Fitting a minibinder to a response regulator receiver protein

This site poses a problem of mixed chemistry. The target, a response regulator receiver protein from Bacteroidota, presents greasy helical side chains among acidic ones, so a binder has to cover hydrocarbon without stranding polar groups away from water.

Target sequence: MKILLVEDNEIDVVLTKSYLDDVYADLQLDVVNNGADAIDFLLQQQEFSHCEEPDIVLLDLNLPKIDGLEVLQVVKNTQGKKHIPIIILTTSVLTADKNFALQNGALAYWEKPLDIALLKNILYNNSILIED

Starting binder, 93 residues: SPAYAKELVGELYYYRGQGDKKMQLFVFSYILANAEEPTEDVRKALLDFVKEASDLDATELMLEIARNNARDDGNKDLYDLYEFGLKELAKRR

Predicted structure:
């Protein structure tokens, strides 16, 4: 299974990776730390033209350069990329951010830290590869 | 803030009492992000956590990041605390 984590906080990257590694032995985790790189990765352009599409994206909203809501909009309005499952994983408690994300095609909106039980359920319910 | 860091210390000991290793690591990450000075409470909590941490690699990486941030901020007291934490963690390897 391939996950893209979009997160600029280095300690949060370490935490999320530790949570994922406890459950998924063969996980490929790619990390980008800003919205511009997230767009280039998901659209497979610039230095990411040879990267494989992730099975799921964990996307923080508070990102430098291009924020996470804009990343979501760009990807979900790009032909051939709308299918990519994007979960918001953030500290933002703003109802407006949650509503905007869900209205613009986010699969879920979760507050940090990553809840592995929620992740397993959403992967199962959306027929995405599941590993013990 | 110092008040929030003190609250997080309380939460760390709560999850330690529950045996919840994942929540301990989460709370530890927030202590590192919110500590502004090495208060007695923060120092003790950090050293107690390091002695029993289940994910040594994640704990080491988090301490290294926090130490480097303290250096970049000019916060010598936090730098020295995190460096000491790394030395204590190394004893477990």
């Amino acid at each position: 299974m391939k996950i893209l984590l979009v997160e600029d906080n280095e300690i949060d990257v370490v935490l999320t990776k530790s949570y994922l590694d406890d459950v998924y032995a063969d996980l490929q985790l790619d990390v980008v730390n800003n919205g511009a790189d997230a767009i280039d990765f998901l659209l497979q352009q610039q230095e990411f033209s040879h990267c494989e599409e992730p099975d799921i994206v964990l996307l923080d909203l508070n990102l430098p350069k291009i924020d996470g809501l804009e990343v979501l909009q760009v990807v979900k309005n790009t032909q051939g990329k709308k299918h990519i499952p994007i979960i918001i994983l953030t500290t933002s408690v703003l109802t407006a951010d949650k509503n905007f994300a869900l209205q613009n095609g986010a699969l879920a909106y979760w507050e940090k830290p990553l809840d592995i039980a929620l992740l397993k359920n959403i992967l199962y319910n959306n027929s995405i590869l599941i590993e013990d | 803030s110092p008040a929030y860091a003190k609250e997080l210390v309380g939460e760390l000991y709560y999850y330690r009492g529950q045996g919840d290793k994942k929540m301990q690591l989460f709370v530890f990450s927030y202590i590192l992000a919110n500590a502004e000075e090495p208060t007695e409470d923060v120092r003790k909590a950090l050293l107690d956590f390091v002695k029993e941490a289940s994910d040594l690699d994640a704990t080491e990486l988090m301490l290294e990041i926090a130490r480097n941030n303290a250096r970049d901020d000019g916060n010598k007291d936090l730098y020295d605390l995190y460096e000491f934490g790394l030395k204590e963690l190394a004893k477990r390897r």

Every structure here is a model, and every verdict on binding is a prediction computed from the modeled interface, with nothing measured.

The target's I11, V14, L15 and Y19 form the hydrophobic strip, bordered by N9, E10, D12, S18 and D22, with K112 and P113 in a nearby loop. The binder meets it mainly with helices 2 and 4. Each candidate is built on, and compared with, the best design so far, called the working design.

The first candidate is G85L, at a helix 5 glycine with no lasting target contact. It is predicted to improve binding and becomes the working design. The leucine makes no lasting contact either, so the interface offers no explanation. Leucine suits a helix better than glycine and may steady the binder's fold.

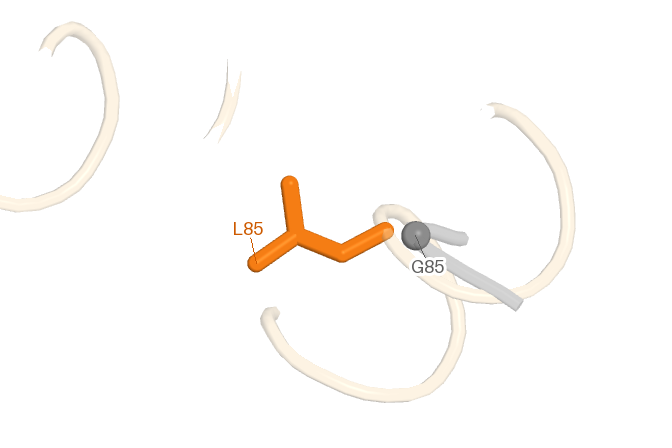
G85L, with no target residue near enough to draw; close-ups show old side chains in gray, new ones in orange and target residues in blue. Each close-up shows one of several predicted models, with close polar atoms joined by dashes; some don't hold up in repeat predictions, and the text doesn't count them.

K22V replaces a helix 2 lysine that lies against the target's Y19, shares a backbone hydrogen bond with it and forms a salt bridge to the target's D22. Valine is predicted to impair binding. The Y19 contacts survive, but a short, nonpolar side chain offers the aspartate nothing, which probably accounts for the loss.

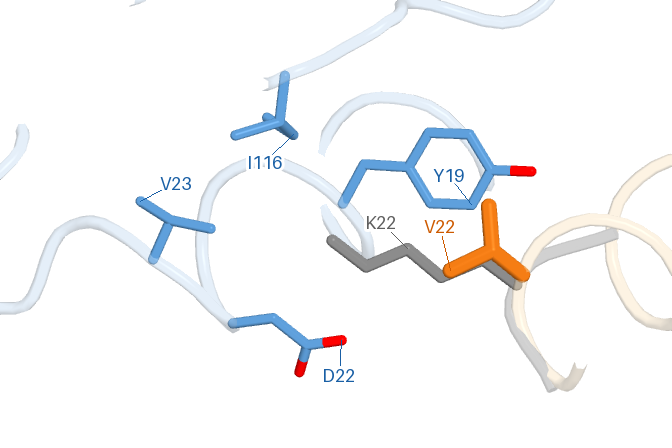
K22V beside target Y19, D22 and V23.

F26I changes the helix 2 phenylalanine that rests on the target's L15, K112 and P113. The substitution is predicted to be severely damaging, and the binder no longer has a reliable modeled placement. Isoleucine is hydrophobic too, but likely lacks the reach and flat face to span the target's helix and loop.

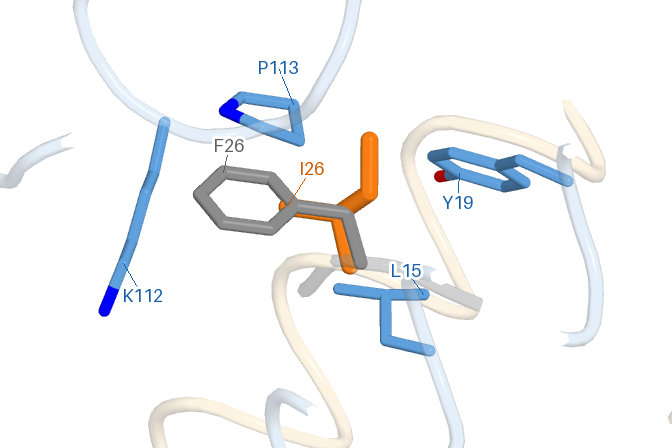
F26I with target L15, Y19, K112 and P113.

K22W returns to the lysine that engages the target's Y19 and D22. The change is predicted to be damaging. Tryptophan still leans on Y19, but the backbone hydrogen bond and salt bridge are gone. Extra ring surface apparently cannot pay for those polar contacts.

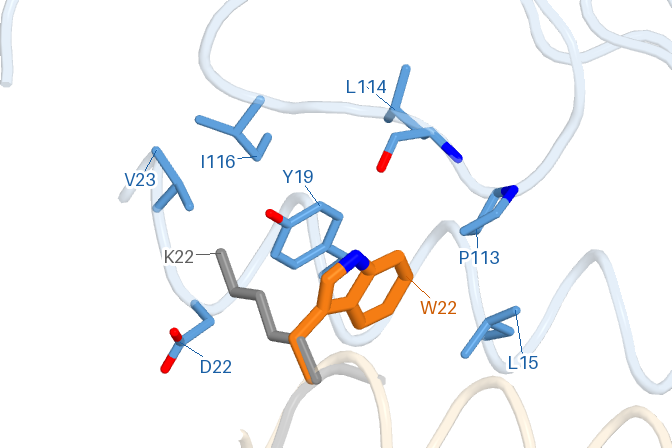
K22W near target Y19, D22, V23 and P113.

F26L puts leucine in place of the ring spanning the target's L15, K112 and P113. This is predicted to impair binding greatly. Leucine holds on to P113 alone. Together with the isoleucine result, that suggests the position needs aromatic size and shape as well as hydrophobicity.

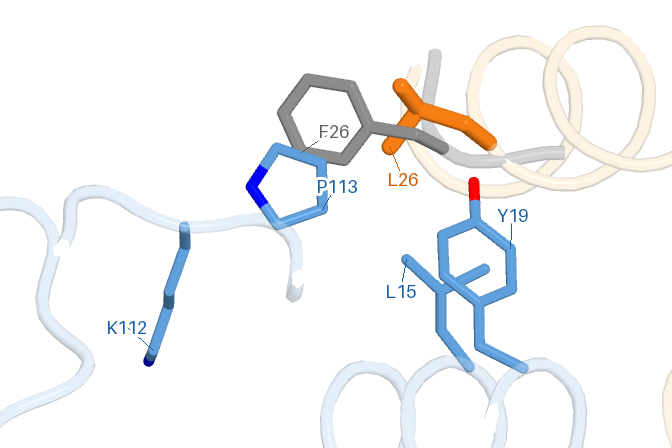
F26L with target L15, Y19, K112 and P113.

A66F enlarges a helix 4 alanine that only grazes the target's I11. Phenylalanine is predicted to be damaging, even though it now nestles against I11. The contacts do not explain this, though the ring may crowd its binder neighbors.

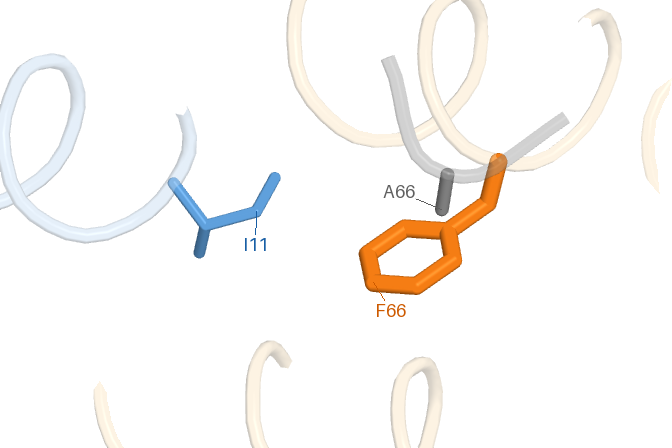
A66F next to target I11.

The next candidate is L25M+F26R+L32K+A33Y, all in helix 2. Binder L25 and F26 cover the target's L15, with F26 also reaching K112 and P113, while L32 skims I11 and A33 skims N9 and I11. The set is predicted to impair binding severely, and no dependable complex emerges. Swapping the ring for a positive charge near target K112 is a plausible cause, but the substitutions cannot be separated.

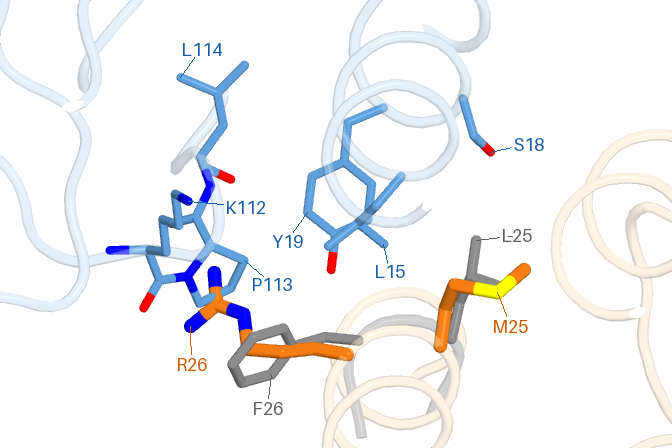
F26R and L25M, laid onto the earlier design's pose, with target L15, Y19, K112 and P113.

In L25V+S29V+A33L+L61V, the original leucines sit on the target's L15 and V14 respectively, while binder S29 brushes I11 and L15, and A33 brushes N9 and I11. The combination is predicted to be highly damaging, leaving the binding arrangement uncertain. Shortening the leucines while enlarging the small residues may spoil the fit, and valine is also a weaker helix former.

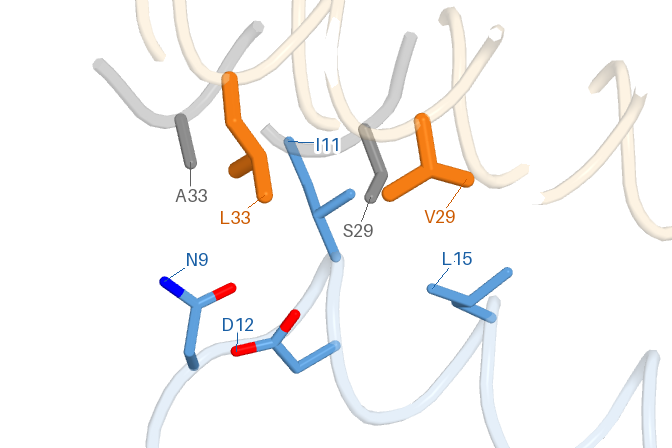
A33L and S29V with target N9, I11, D12 and L15.

A33Q changes only the alanine in faint contact with the target's N9 and I11. Glutamine is predicted to be advantageous and joins G85L in the working design. It hydrogen bonds to target N9 and D12 and lies against I11. The side chain seems to match this boundary, with methylenes for the isoleucine and an amide for the polar rim.

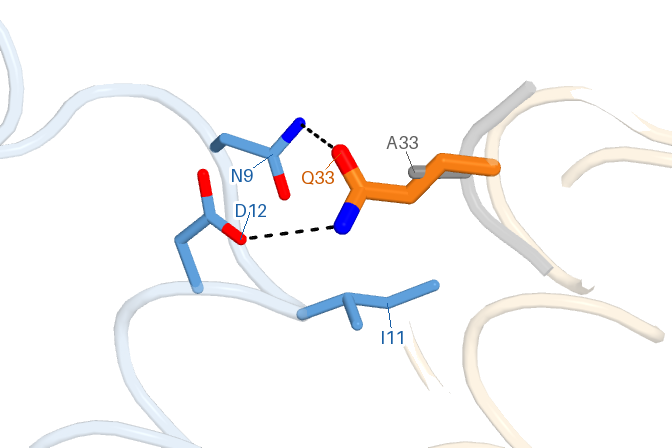
A33Q with target N9, I11 and D12.

K22R+A58Q+L61I+M62I alters the lysine that engages the target's Y19 and D22, along with part of helix 4. There A58 just reaches target V14 and S18, L61 rests on V14, and M62 covers I11, V14 and L15. The candidate is predicted to impair binding sharply.

Arginine keeps the Y19 contacts but gives up D22, hydrogen bonding to the backbone of target P113 and L114. Binder Q58 meets S18, M23 gains P113, and the isoleucines keep their predecessors' partners. However, binder F26 loses L15 while lying against K112, and Q33 loses its bond to D12. Helix 2 may have shifted, so that the new contacts come at the expense of more useful ones.

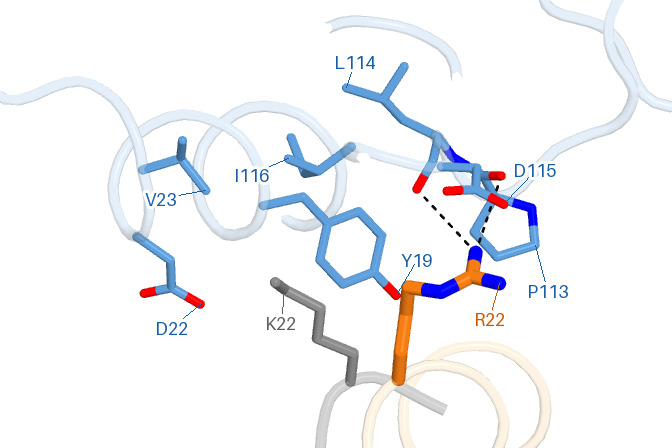
K22R with target Y19, D22, P113 and L114.

L25M+L32N+L61F+M62L reworks the binder's hydrophobic face, where L25 touches the target's L15, L32 grazes I11, L61 touches V14, and M62 spans I11, V14 and L15. These substitutions together are predicted to be very damaging, and the model cannot place the binder with confidence. The face stays mostly greasy, so altered shape may matter, though no single change can be blamed.

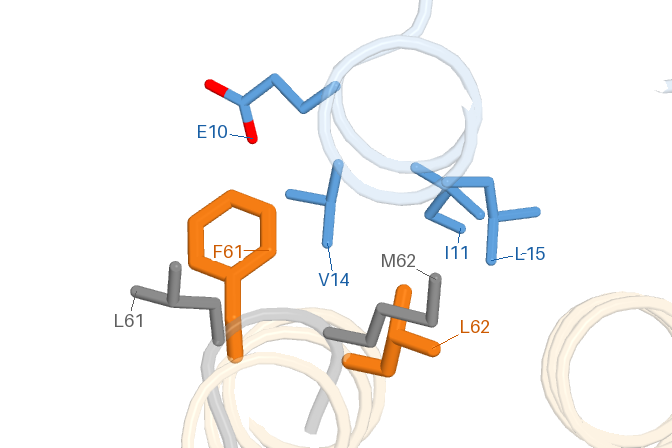
M62L and L61F with target E10, I11, V14 and L15.

K22Y+Y30R+L56I+N68D replaces the lysine paired with the target's Y19 and D22, plus three residues with no persistent target contact. The set is predicted to improve binding, and all four substitutions enter the working design.

Tyrosine keeps the Y19 contacts and both lies against and hydrogen bonds to target D22. Binder K21 now supplies a salt bridge to that aspartate, and R30 forms one with target D12, while I56 and D68 stay clear of the target. Unlike valine and tryptophan, tyrosine keeps D22 engaged. Better pairing of the acidic rim is a reasonable explanation, but the credit belongs to the set.

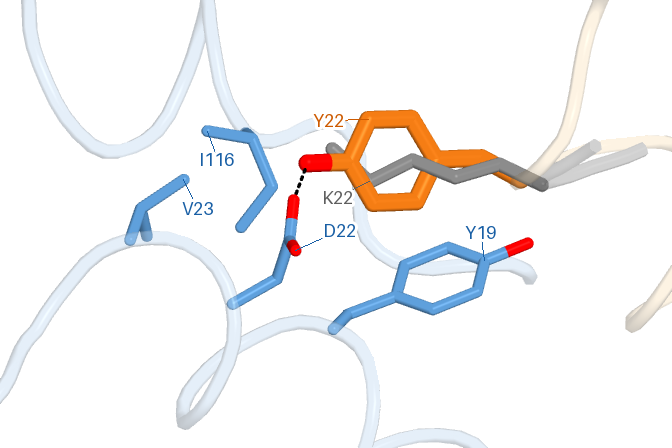
K22Y with target Y19, D22 and V23.

K21H+F26W+Q33I+L61W changes the binder's salt bridge to target D22, its ring on L15, K112 and P113, its amide bonded to N9 and D12, and its leucine on V14. The result is predicted to be damaging. W26 keeps the phenylalanine's partners, and W61 touches V14 and adds target K17. But H21 loses the aspartate, and I33 touches N9 and I11 without hydrogen bonding. The polar losses may outweigh the added packing.

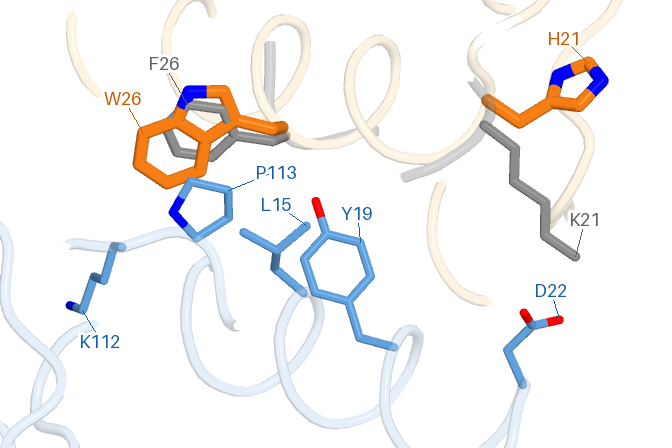
F26W and K21H with target L15, Y19, D22, K112 and P113.

K21R exchanges the lysine in the salt bridge to the target's D22. Arginine is predicted to be tolerated, with essentially no change, so the working design keeps lysine. The bridge persists, suggesting that either long, positive side chain can serve.

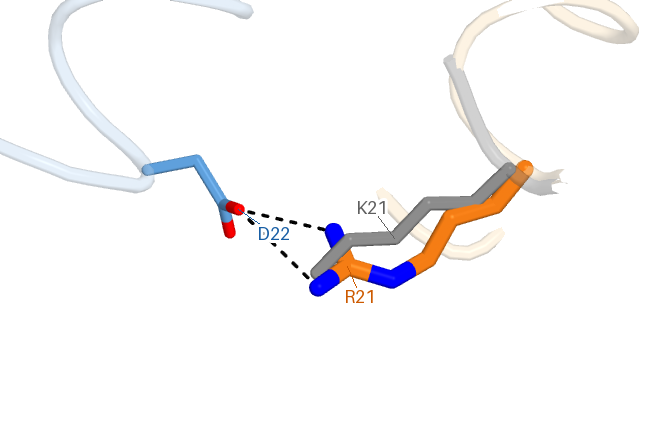
K21R beside target D22.

In Y22E+M23F+F26R+D55V, the binder's original tyrosine engages target Y19 and D22, M23 skims Y19 and P113, F26 rests on L15, K112 and P113, and D55 hydrogen bonds to S18. This candidate is predicted to impair binding heavily, and the model settles on no trustworthy complex. Glutamate could repel the target's D22, while the F26 ring and the partner for S18 are also removed. Any of these may contribute.

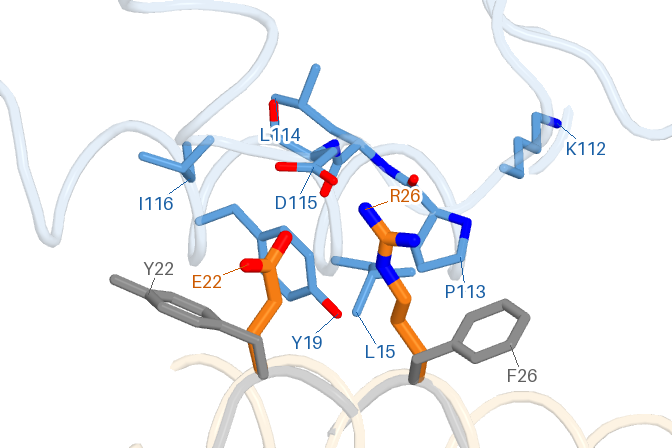
F26R and Y22E, laid onto the earlier design's pose, with target L15, Y19, K112 and P113.

K21F+F26W+S29N+Q33H replaces the lysine paired with target D22, the ring on L15, K112 and P113, the serine brushing I11 and L15, and the glutamine bonded to N9 and D12. Together they are predicted to be severely damaging, with no reliable binding geometry. Tryptophan kept its contacts in an earlier combination, so it need not be the cause. Losing the charge at binder position 21 or crowding the strip could also be responsible.

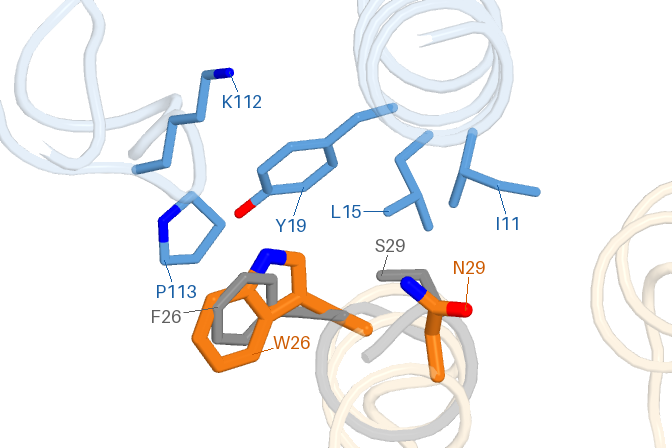
F26W and S29N with target I11, L15, Y19, K112 and P113.

The best design overall carries K22Y+Y30R+A33Q+L56I+N68D+G85L. Its modeled interface is confident, and it is predicted to bind far better than the starting design.

Final sequence: SPAYAKELVGELYYYRGQGDKYMQLFVFSRILQNAEEPTEDVRKALLDFVKEASDIDATELMLEIARDNARDDGNKDLYDLYEFLLKELAKRR

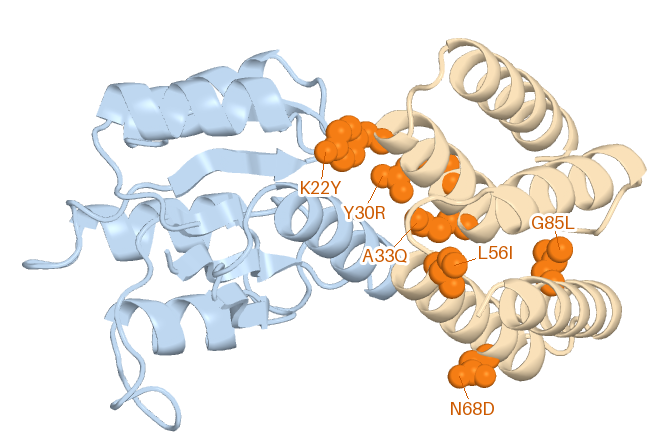
The whole final complex, with the target pale blue, the binder pale orange and side chains that differ from the start as orange spheres.

For this target, the predictions favor a closely fitted hydrophobic center with polar partners around it. Keep phenylalanine at binder position 26 to span target L15, K112 and P113, since isoleucine and leucine are each predicted to be very costly. Binder L25, L61, M62 and I65 cover the strip of I11, V14 and L15. The first three were changed only in combinations and I65 not at all, so their individual needs remain uncertain.

At the rim, the predictions favor glutamine at binder position 33 for target N9 and D12, lysine or arginine at 21 for target D22, and a residue at 22 that lies on Y19 while keeping a polar link to that aspartate. Binder Y22 and R30, which pairs with target D12, are supported as part of a set, and D55 supplies the hydrogen bond to target S18. Away from the interface, leucine is favored over glycine at binder position 85. Avoid trading the polar partners for hydrophobic bulk or putting phenylalanine at binder position 66, because an added contact does not by itself mean better predicted binding.